# Designing a minibinder against a bacterial ABM domain-containing protein

The target was a bacterial ABM domain-containing protein.

Target sequence: MFVRIVKLTFQPTKVDVFLDIFENSKHKIRNFNGCRLLELYRDKTNKNIFFTYSYWENEEDLETYRTSKLFKSVWAKTKILFADKPEAWSVDKLESSCNQKNY

Starting binder sequence: GKPFDEMSDAELVEALKEALAEFVEENGIDEDDPLYEFAAFFEEEEDLSDDDIRVYARVLLDVLAERGSAEIIEIARVLYEIAERARERRRQQ

Predicted starting complex, target first:
Amino acid sequence: MFVRIVKLTFQPTKVDVFLDIFENSKHKIRNFNGCRLLELYRDKTNKNIFFTYSYWENEEDLETYRTSKLFKSVWAKTKILFADKPEAWSVDKLESSCNQKNY
Amino acid sequence: GKPFDEMSDAELVEALKEALAEFVEENGIDEDDPLYEFAAFFEEEEDLSDDDIRVYARVLLDVLAERGSAEIIEIARVLYEIAERARERRRQQ
Repeated sequence: MFVRIVKLTFQPTKVDVFLDIFENSKHKIRNFNGCRLLELYRDKTNKNIFFTYSYWENEEDLETYRTSKLFKSVWAKTKILFADKPEAWSVDKLESSCNQKNY
Repeated sequence: GKPFDEMSDAELVEALKEALAEFVEENGIDEDDPLYEFAAFFEEEEDLSDDDIRVYARVLLDVLAERGSAEIIEIARVLYEIAERARERRRQQ
């Protein structure tokens, strides 16, 4: 299992349209074979910048998603809203730590 | 032809595809414009759900607000309202 991070930069006036697209598609993506988590983050300062953060079982499952009708449909609608080229990273989670009440 | 308020959702979707394809051709829109790929993919869609119709209509209304034909805007607005009413009914159940 690995993490996929995608940075998306939208035209400022198109952000609400993107959010509508994501709301419509997020459950379909989350339920795609091999997807284990899907989260959306927004930059606190540049409100037109977003990050998707997802878990995938393996790279083959992500590639199958990226060539699927689901991905192509979502991408065709989202791409028209961009202000800048998207960026993406596939990374391994090496460490994690969280606050624990008694630790 | 047929007034928009007498068309089924499927008929309206097909009318929107035709109007968008004509707009792309008449305005010389090519692969450098993301609208080209959007229109090509929308043309290939079949059996769209109300939620998918709503999102396609929403994107067209926003993207073509100042550059689209009156026909595209009219059809997209009708489809958006129909699909939005269906969505609101589901949320109230």

All structures and changes in binding described here were computed, not measured.

## 1. F38->E and F41->Y

The first design replaced two phenylalanines on binder helix 2: F38, which lay against target K77, and F41, which covered target K72, S73 and A76. Predicted binding was far weaker than for the starting binder, which remained the reference, the best design so far and the basis for the next.

The variant could not be placed reliably on the target. Glutamate might seem a natural partner for lysine, but lysine also has a long hydrocarbon stem, which a phenyl ring may suit better. The tyrosine could also have contributed.

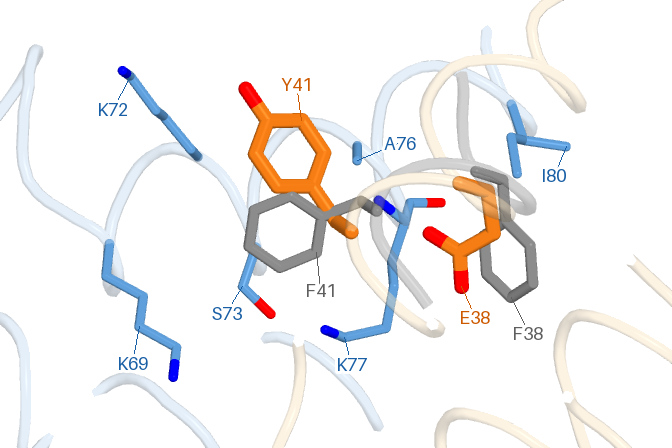
Binder F38->E and F41->Y near target K72, S73, A76 and K77, with old side chains in gray, new ones in orange and target residues in blue. These views use one predicted model apiece and draw its polar contacts as dashes; the text goes by what most predictions agree on, which may be fewer bonds.

## 2. R54->N and R58->K

On binder helix 3, R54 and R58 both formed salt bridges with target D20, and R58 also touched target V17. Replacing them was predicted to impair binding severely.

Binder K58 preserved the arginine's contacts, but N54 had no lasting partner. Elsewhere, binder E45 lost its salt bridge to target K69, and binder V59 parted from target I21. Asparagine, short and neutral, was probably a poor substitute opposite the target's aspartate, although its effect was not isolated.

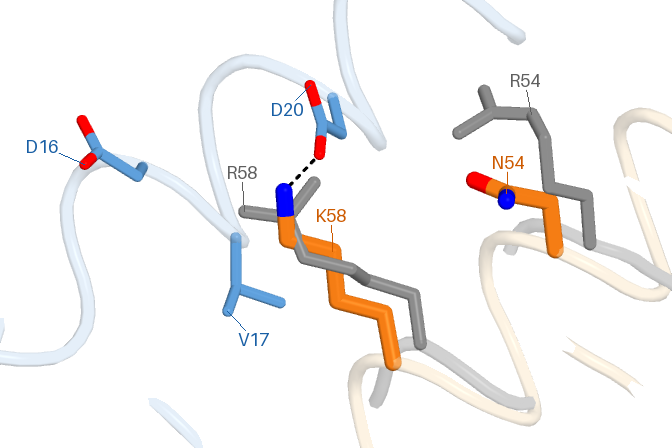
Binder R54->N and R58->K beside target D16, V17 and D20.

## 3. E45->V and R58->Q

Binder E45, in a loop, paired with target K69 and hydrogen-bonded to target S73, while binder R58 met target V17 and D20. With both replaced, predicted affinity fell sharply.

No dependable binding arrangement emerged. Each replacement removed a charge that had complemented the target, a plausible cost at either site.

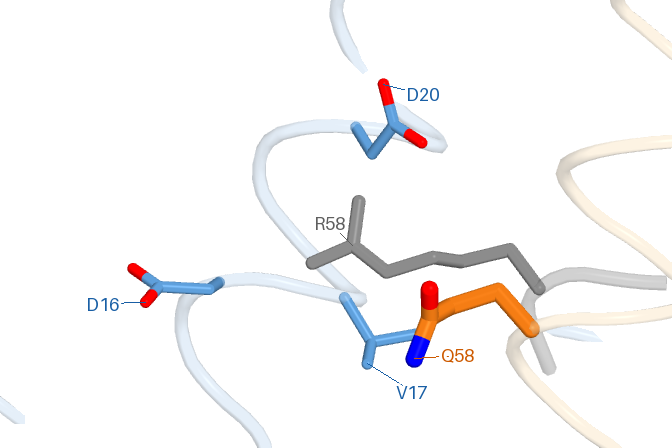
Binder R58->Q with target D16, V17 and D20.

## 4. D51->Y

D51, on binder helix 3, only grazed target N24. The design with tyrosine there was inferior by the score.

Binder Y51 made the same marginal contact, so the larger ring added no evident packing. The contacts did not explain the decline.

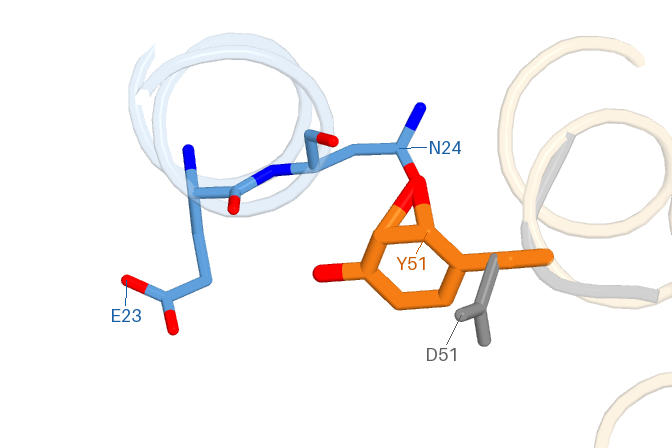
Binder D51->Y near target E23 and N24.

## 5. R58->H

This design changed only binder R58, the helix 3 residue that rested on target V17 and formed a salt bridge with target D20. Predicted affinity rose, and R58->H entered the reference.

Binder H58 lay against both target residues and hydrogen-bonded to D20, while neighboring binder V59 gained contact with target V17. A salt bridge was evidently dispensable here. Histidine's compact ring may have allowed a closer fit while still giving the aspartate a polar partner.

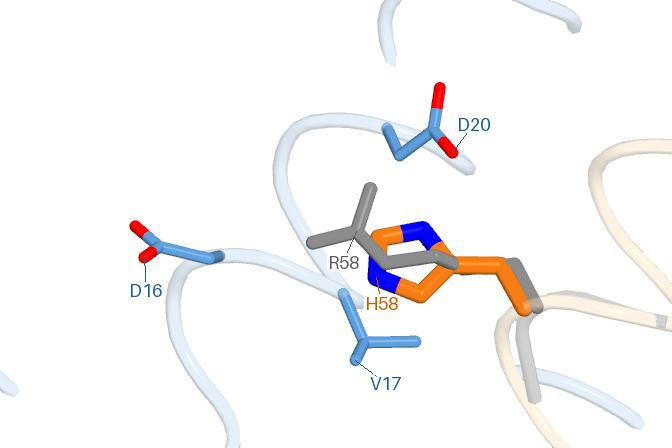
Binder R58->H opposite target D16, V17 and D20.

## 6. P34->V and E37->Q

On binder helix 2, P34 touched target I80 and E37 formed a salt bridge with target K79. The modelled interface deteriorated greatly when both were replaced.

Binder V34 reached target K79 and I80, and binder Q37 touched and hydrogen-bonded to that lysine. Those contacts may have been poor compensation for a lost charge pair. Proline's rigid backbone could also have helped to shape this end of the helix.

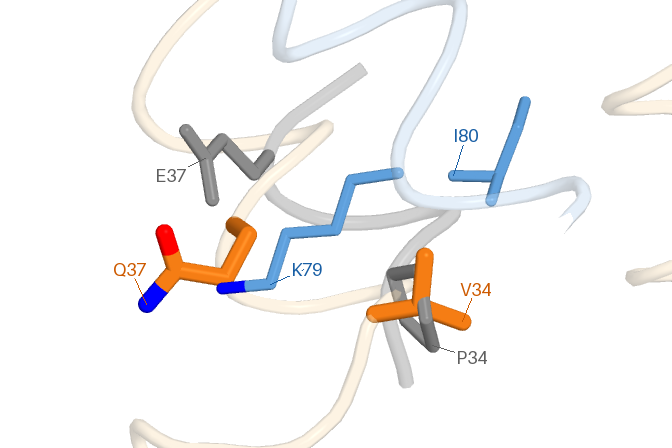
Binder P34->V and E37->Q beside target K79 and I80.

## 7. D51->S and V59->Y

Both replacements fell on binder helix 3, where D51 brushed target N24 and V59 nestled against target V17 and I21. Predicted binding was much weaker than for the reference.

The binder's position became uncertain. A likely explanation is that tyrosine was too bulky for the space valine had occupied, though losing the aspartate may also have mattered.

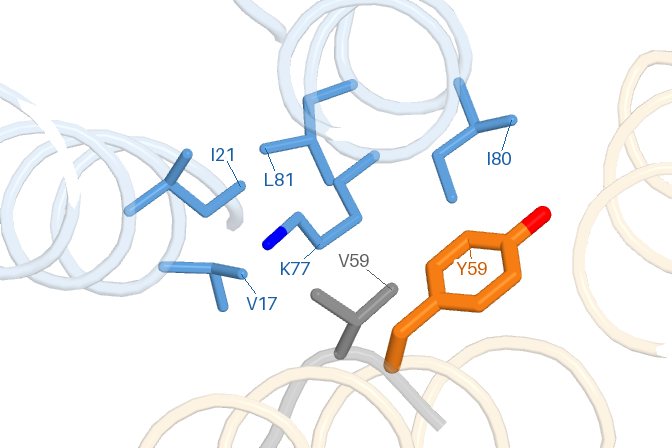
Binder V59->Y among target V17, I21, K77, I80 and L81.

## 8. P34->V and Y56->Q

Binder P34 on helix 2 contacted target I80, and binder Y56 on helix 3 lay along target K77. This pair of replacements proved far inferior by the score.

The complex was too uncertain for its contacts to be read. Glutamine lacks the broad ring that probably cushioned the lysine's stem. However, P34->V was shared with design 6 and might have contributed to both results.

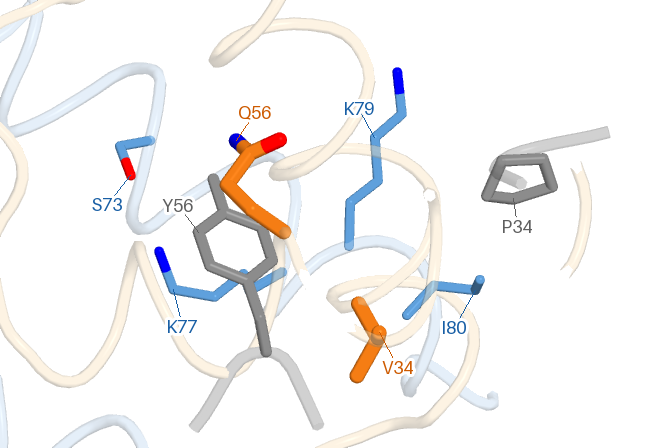
Binder P34->V and Y56->Q, overlaid on the earlier design's pose, with target S73, K77, K79 and I80.

## 9. D52->Q and V55->S

On binder helix 3, D52 hydrogen-bonded to target N24 and paired with target K28, while V55 sat among target I21, N24 and K77. Predicted affinity fell steeply with the two replacements.

Binder Q52 scarcely reached target K28, and binder S55 kept only target K77, now with a hydrogen bond. Binder Y56 gained a hydrogen bond to target S73, and binder V59 reached target K77. These additions apparently could not offset the lost salt bridge and the reduced nonpolar cover over target I21.

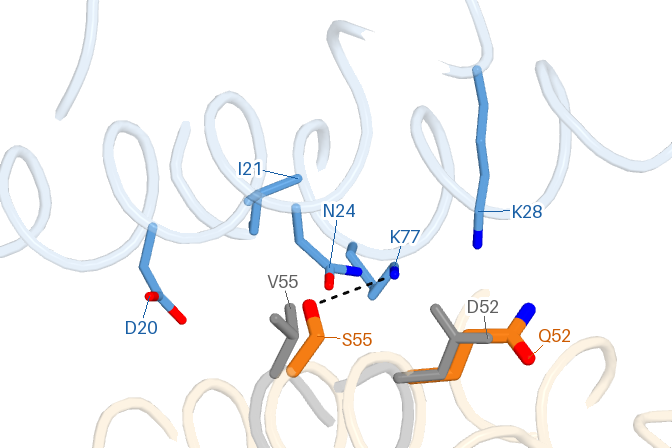
Binder D52->Q and V55->S with target I21, N24, K28 and K77.

## 10. R54->N and D62->Y

Binder R54 paired with target D20. Farther along helix 3, binder D62 touched target V17 and held target K14 through a salt bridge and a backbone hydrogen bond. The replacements were predicted to impair binding greatly.

Binder N54 again lacked a steady partner, while Y62 touched target K14 and V17 without polar bonds. Binder E66 took up a salt bridge with target K14, and binder E45 lost its own with target K69. Together with design 2, this cast suspicion on R54->N without proving it responsible.

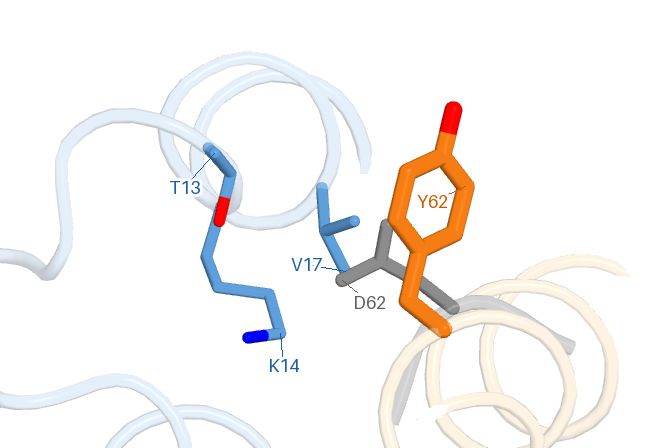
Binder D62->Y near target T13, K14 and V17.

## 11. P34->Q and D52->N

This design put amides in place of binder P34, which touched target I80, and binder D52, which engaged target N24 and K28. The modelled interface deteriorated severely.

Binder Q34 contacted target K79 and I80 and hydrogen-bonded to the lysine's backbone, while binder N52 switched to target K77. Binder D47 picked up target K28 and binder Y56 bonded to target S73, but binder E45 lost target K69 and S73, and binder F41 lost target K69. Such scattered changes suggested that the binder had shifted, perhaps because D52 had helped to anchor it.

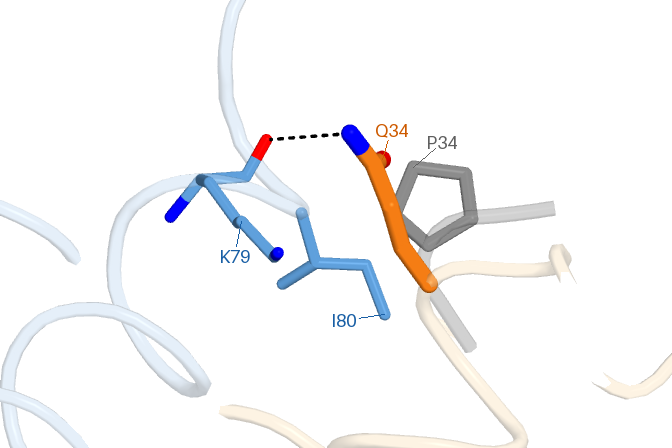
Binder P34->Q beside target K79 and I80.

## 12. K2->S and D62->A

Binder K2 lay in a loop with no persistent target contact, whereas binder D62 touched target K14 and V17 and made polar bonds to the lysine. Predicted binding was stronger, and both replacements joined R58->H in the reference.

Binder S2 stayed free of the target, and A62 simply rested against target K14. Lost polar bonds do not readily explain a gain. Alanine favors helices more than aspartate does and costs less to withdraw from water, which may have helped, but the two replacements were never separated.

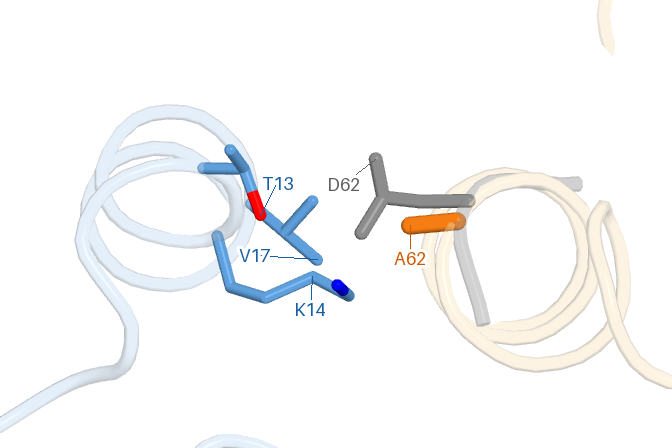
Binder D62->A with target T13, K14 and V17.

## 13. E37->W and V59->W

Tryptophan replaced both binder E37, the charge partner of target K79, and binder V59, which touched target V17 and I21. The design was far inferior to the reference by the score.

Binder W37 found no stable contact. Binder W59 kept target V17, left I21, reached K77 and I80, and hydrogen-bonded to the K77 backbone. Among other rearrangements, binder L35 lost target I80, and binder A62 traded target K14 for V17. As in design 7, a large ring at position 59 may have disturbed the fit, here compounded by a lost salt bridge.

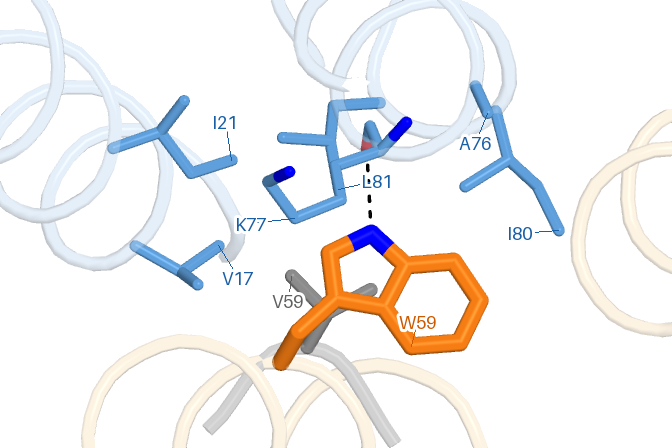
Binder V59->W among target V17, I21, K77 and I80.

## 14. F38->D and F41->Q

In the reference, binder F38 lay against target K77, and binder F41 now touched target K69, K72 and S73. Predicted affinity fell a long way when both became polar.

No trustworthy placement was found. As in design 1, an acid had replaced F38, so this site probably preferred a nonpolar surface despite the nearby lysine. Both designs also altered position 41, which left the attribution open.

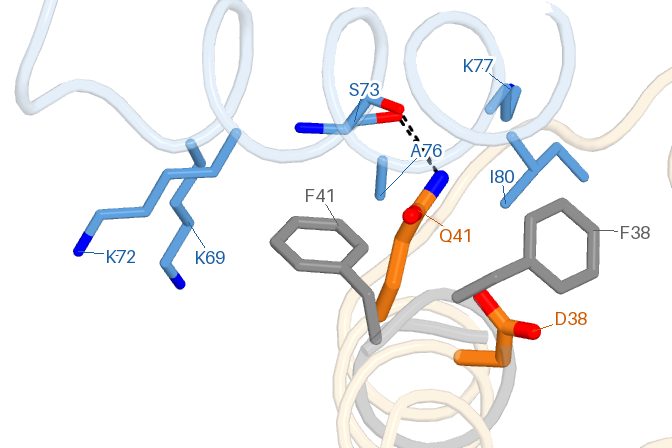
Binder F38->D and F41->Q near target K69, K72, S73 and K77.

## 15. D52->L and V63->I

On binder helix 3, D52 engaged target N24 and K28, and V63 contacted target I80. Predicted binding became far weaker with these replacements.

The prediction did not settle on a reliable complex. Leucine can form neither of aspartate's side-chain bonds, and every design that replaced D52 fared badly, which suggested that its charge mattered. Isoleucine's extra carbon may also have crowded target I80.

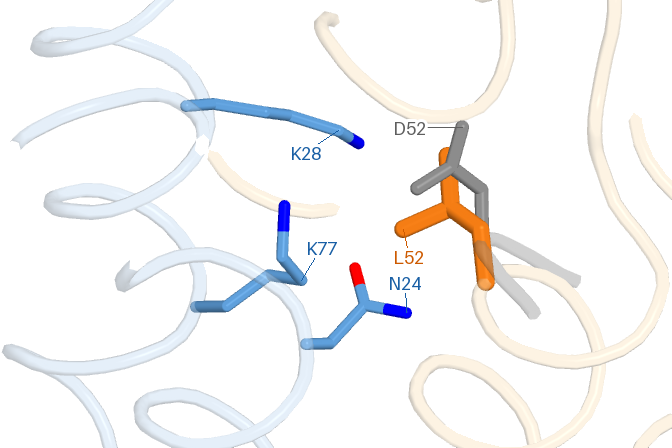
Binder D52->L with target N24, K28 and K77.

## 16. L35->Y and D51->K

Binder L35 on helix 2 leaned on target I80, while binder D51 made only glancing contact with target N24. The modelled interface deteriorated sharply.

Both new residues kept those relationships, and binder F41 even gained target A76, so the contacts offered no explanation. One possibility, consistent with designs 4 and 7, is that D51 stabilized the binder itself, as acids near the start of a helix often do.

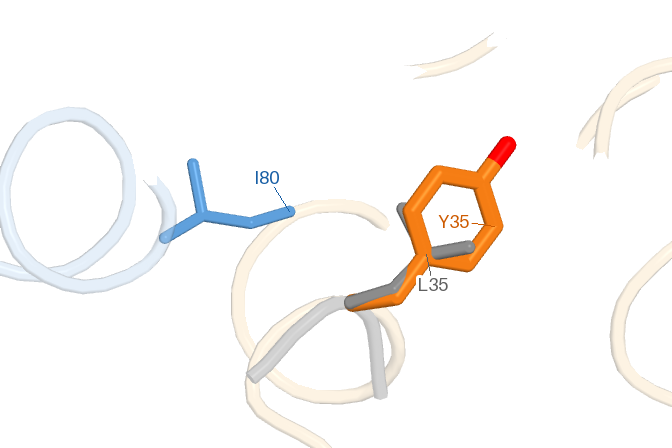
Binder L35->Y beside target I80.

## 17. F41->V and E66->D

Binder F41 on helix 2 spanned target K69, K72 and S73, while binder E66 on helix 3 had no regular target partner. The pair was predicted to improve binding, and both replacements were carried into the reference.

Binder V41 sat against target S73 and A76, binder Y56 gained a hydrogen bond to target S73, and binder D66 remained unengaged. The smaller valine may have fitted these small target residues more closely, although a contribution from D66 could not be excluded.

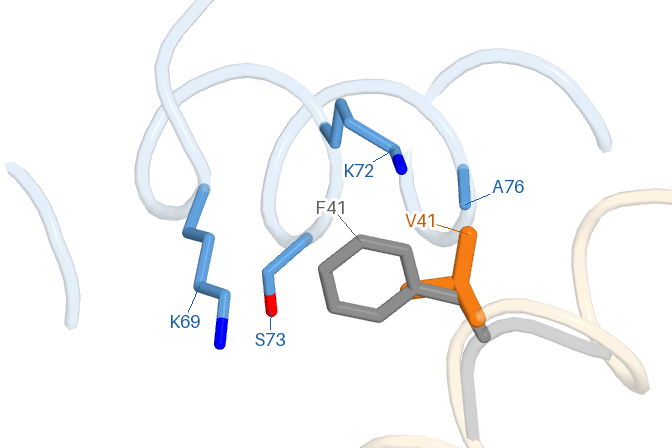
Binder F41->V opposite target K69, K72, S73 and A76.

## 18. R67->Y and E84->Q

Neither binder R67 on helix 3 nor binder E84 on helix 4 touched the target consistently. Predicted affinity fell when they were replaced, and the reference stood.

Neither new residue engaged the target, though binder D66 gained a salt bridge with target K14. The contacts did not account for the loss, which may have arisen within the binder.

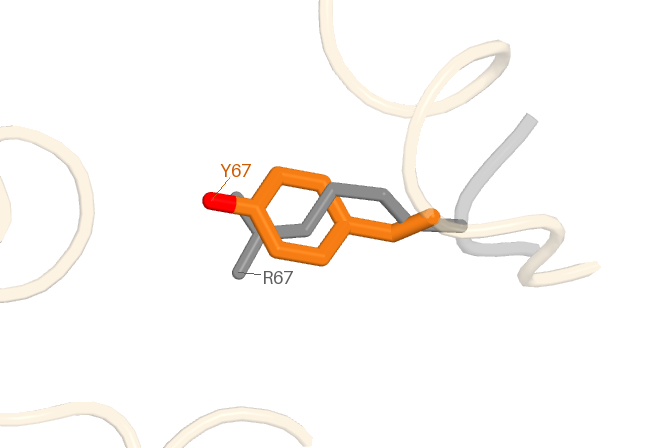
Binder R67->Y, with no target residue close enough to be drawn.

## The final design and what the predictions favored

Design 17 was the best overall, carrying K2->S, F41->V, R58->H, D62->A and E66->D. It was far superior to the starting binder by the score, and its interface was predicted with confidence.

Final binder sequence: GSPFDEMSDAELVEALKEALAEFVEENGIDEDDPLYEFAAVFEEEEDLSDDDIRVYAHVLLAVLADRGSAEIIEIARVLYEIAERARERRRQQ

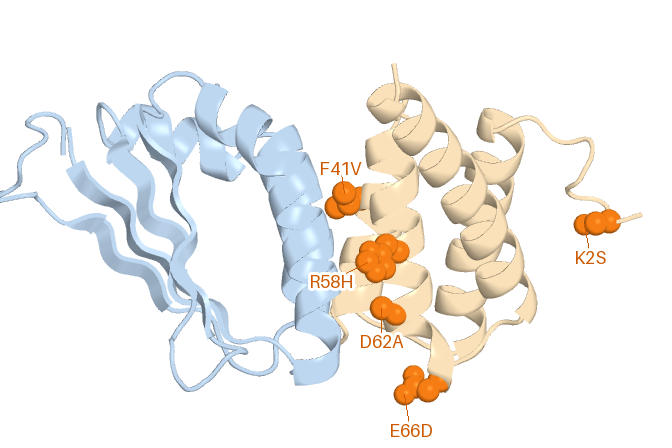
The whole final complex, with the target in pale blue, the binder in pale orange and side chains that differ from the start as orange spheres.

The predictions favored a nonpolar center built from binder helices 2 and 3. Binder P34, L35, F38 and V63 gathered around target I80, the rings of binder F38 and Y56 lay against target K77, and the compact binder V55 and V59 together covered target V17 and I21. Complementary charges surrounded this center: binder E37, E44 and D52 paired with target K79, K72 and K28 respectively, and binder R54 with target D20. Binder E45 and Y56 hydrogen-bonded to target S73.

Three interface positions on the binder ended up smaller: histidine at 58 against target V17 and D20, alanine at 62 against target K14, and valine at 41 against target S73 and A76. Of these, only the histidine was tested alone.

Because most replacements came in pairs, the cautions are also inferences. On the binder, the predictions favored keeping P34, D51 and the charges at 37, 45, 52 and 54, and avoiding acids at 38, large rings at 59, and small or flexible polar substitutes at 55 and 56.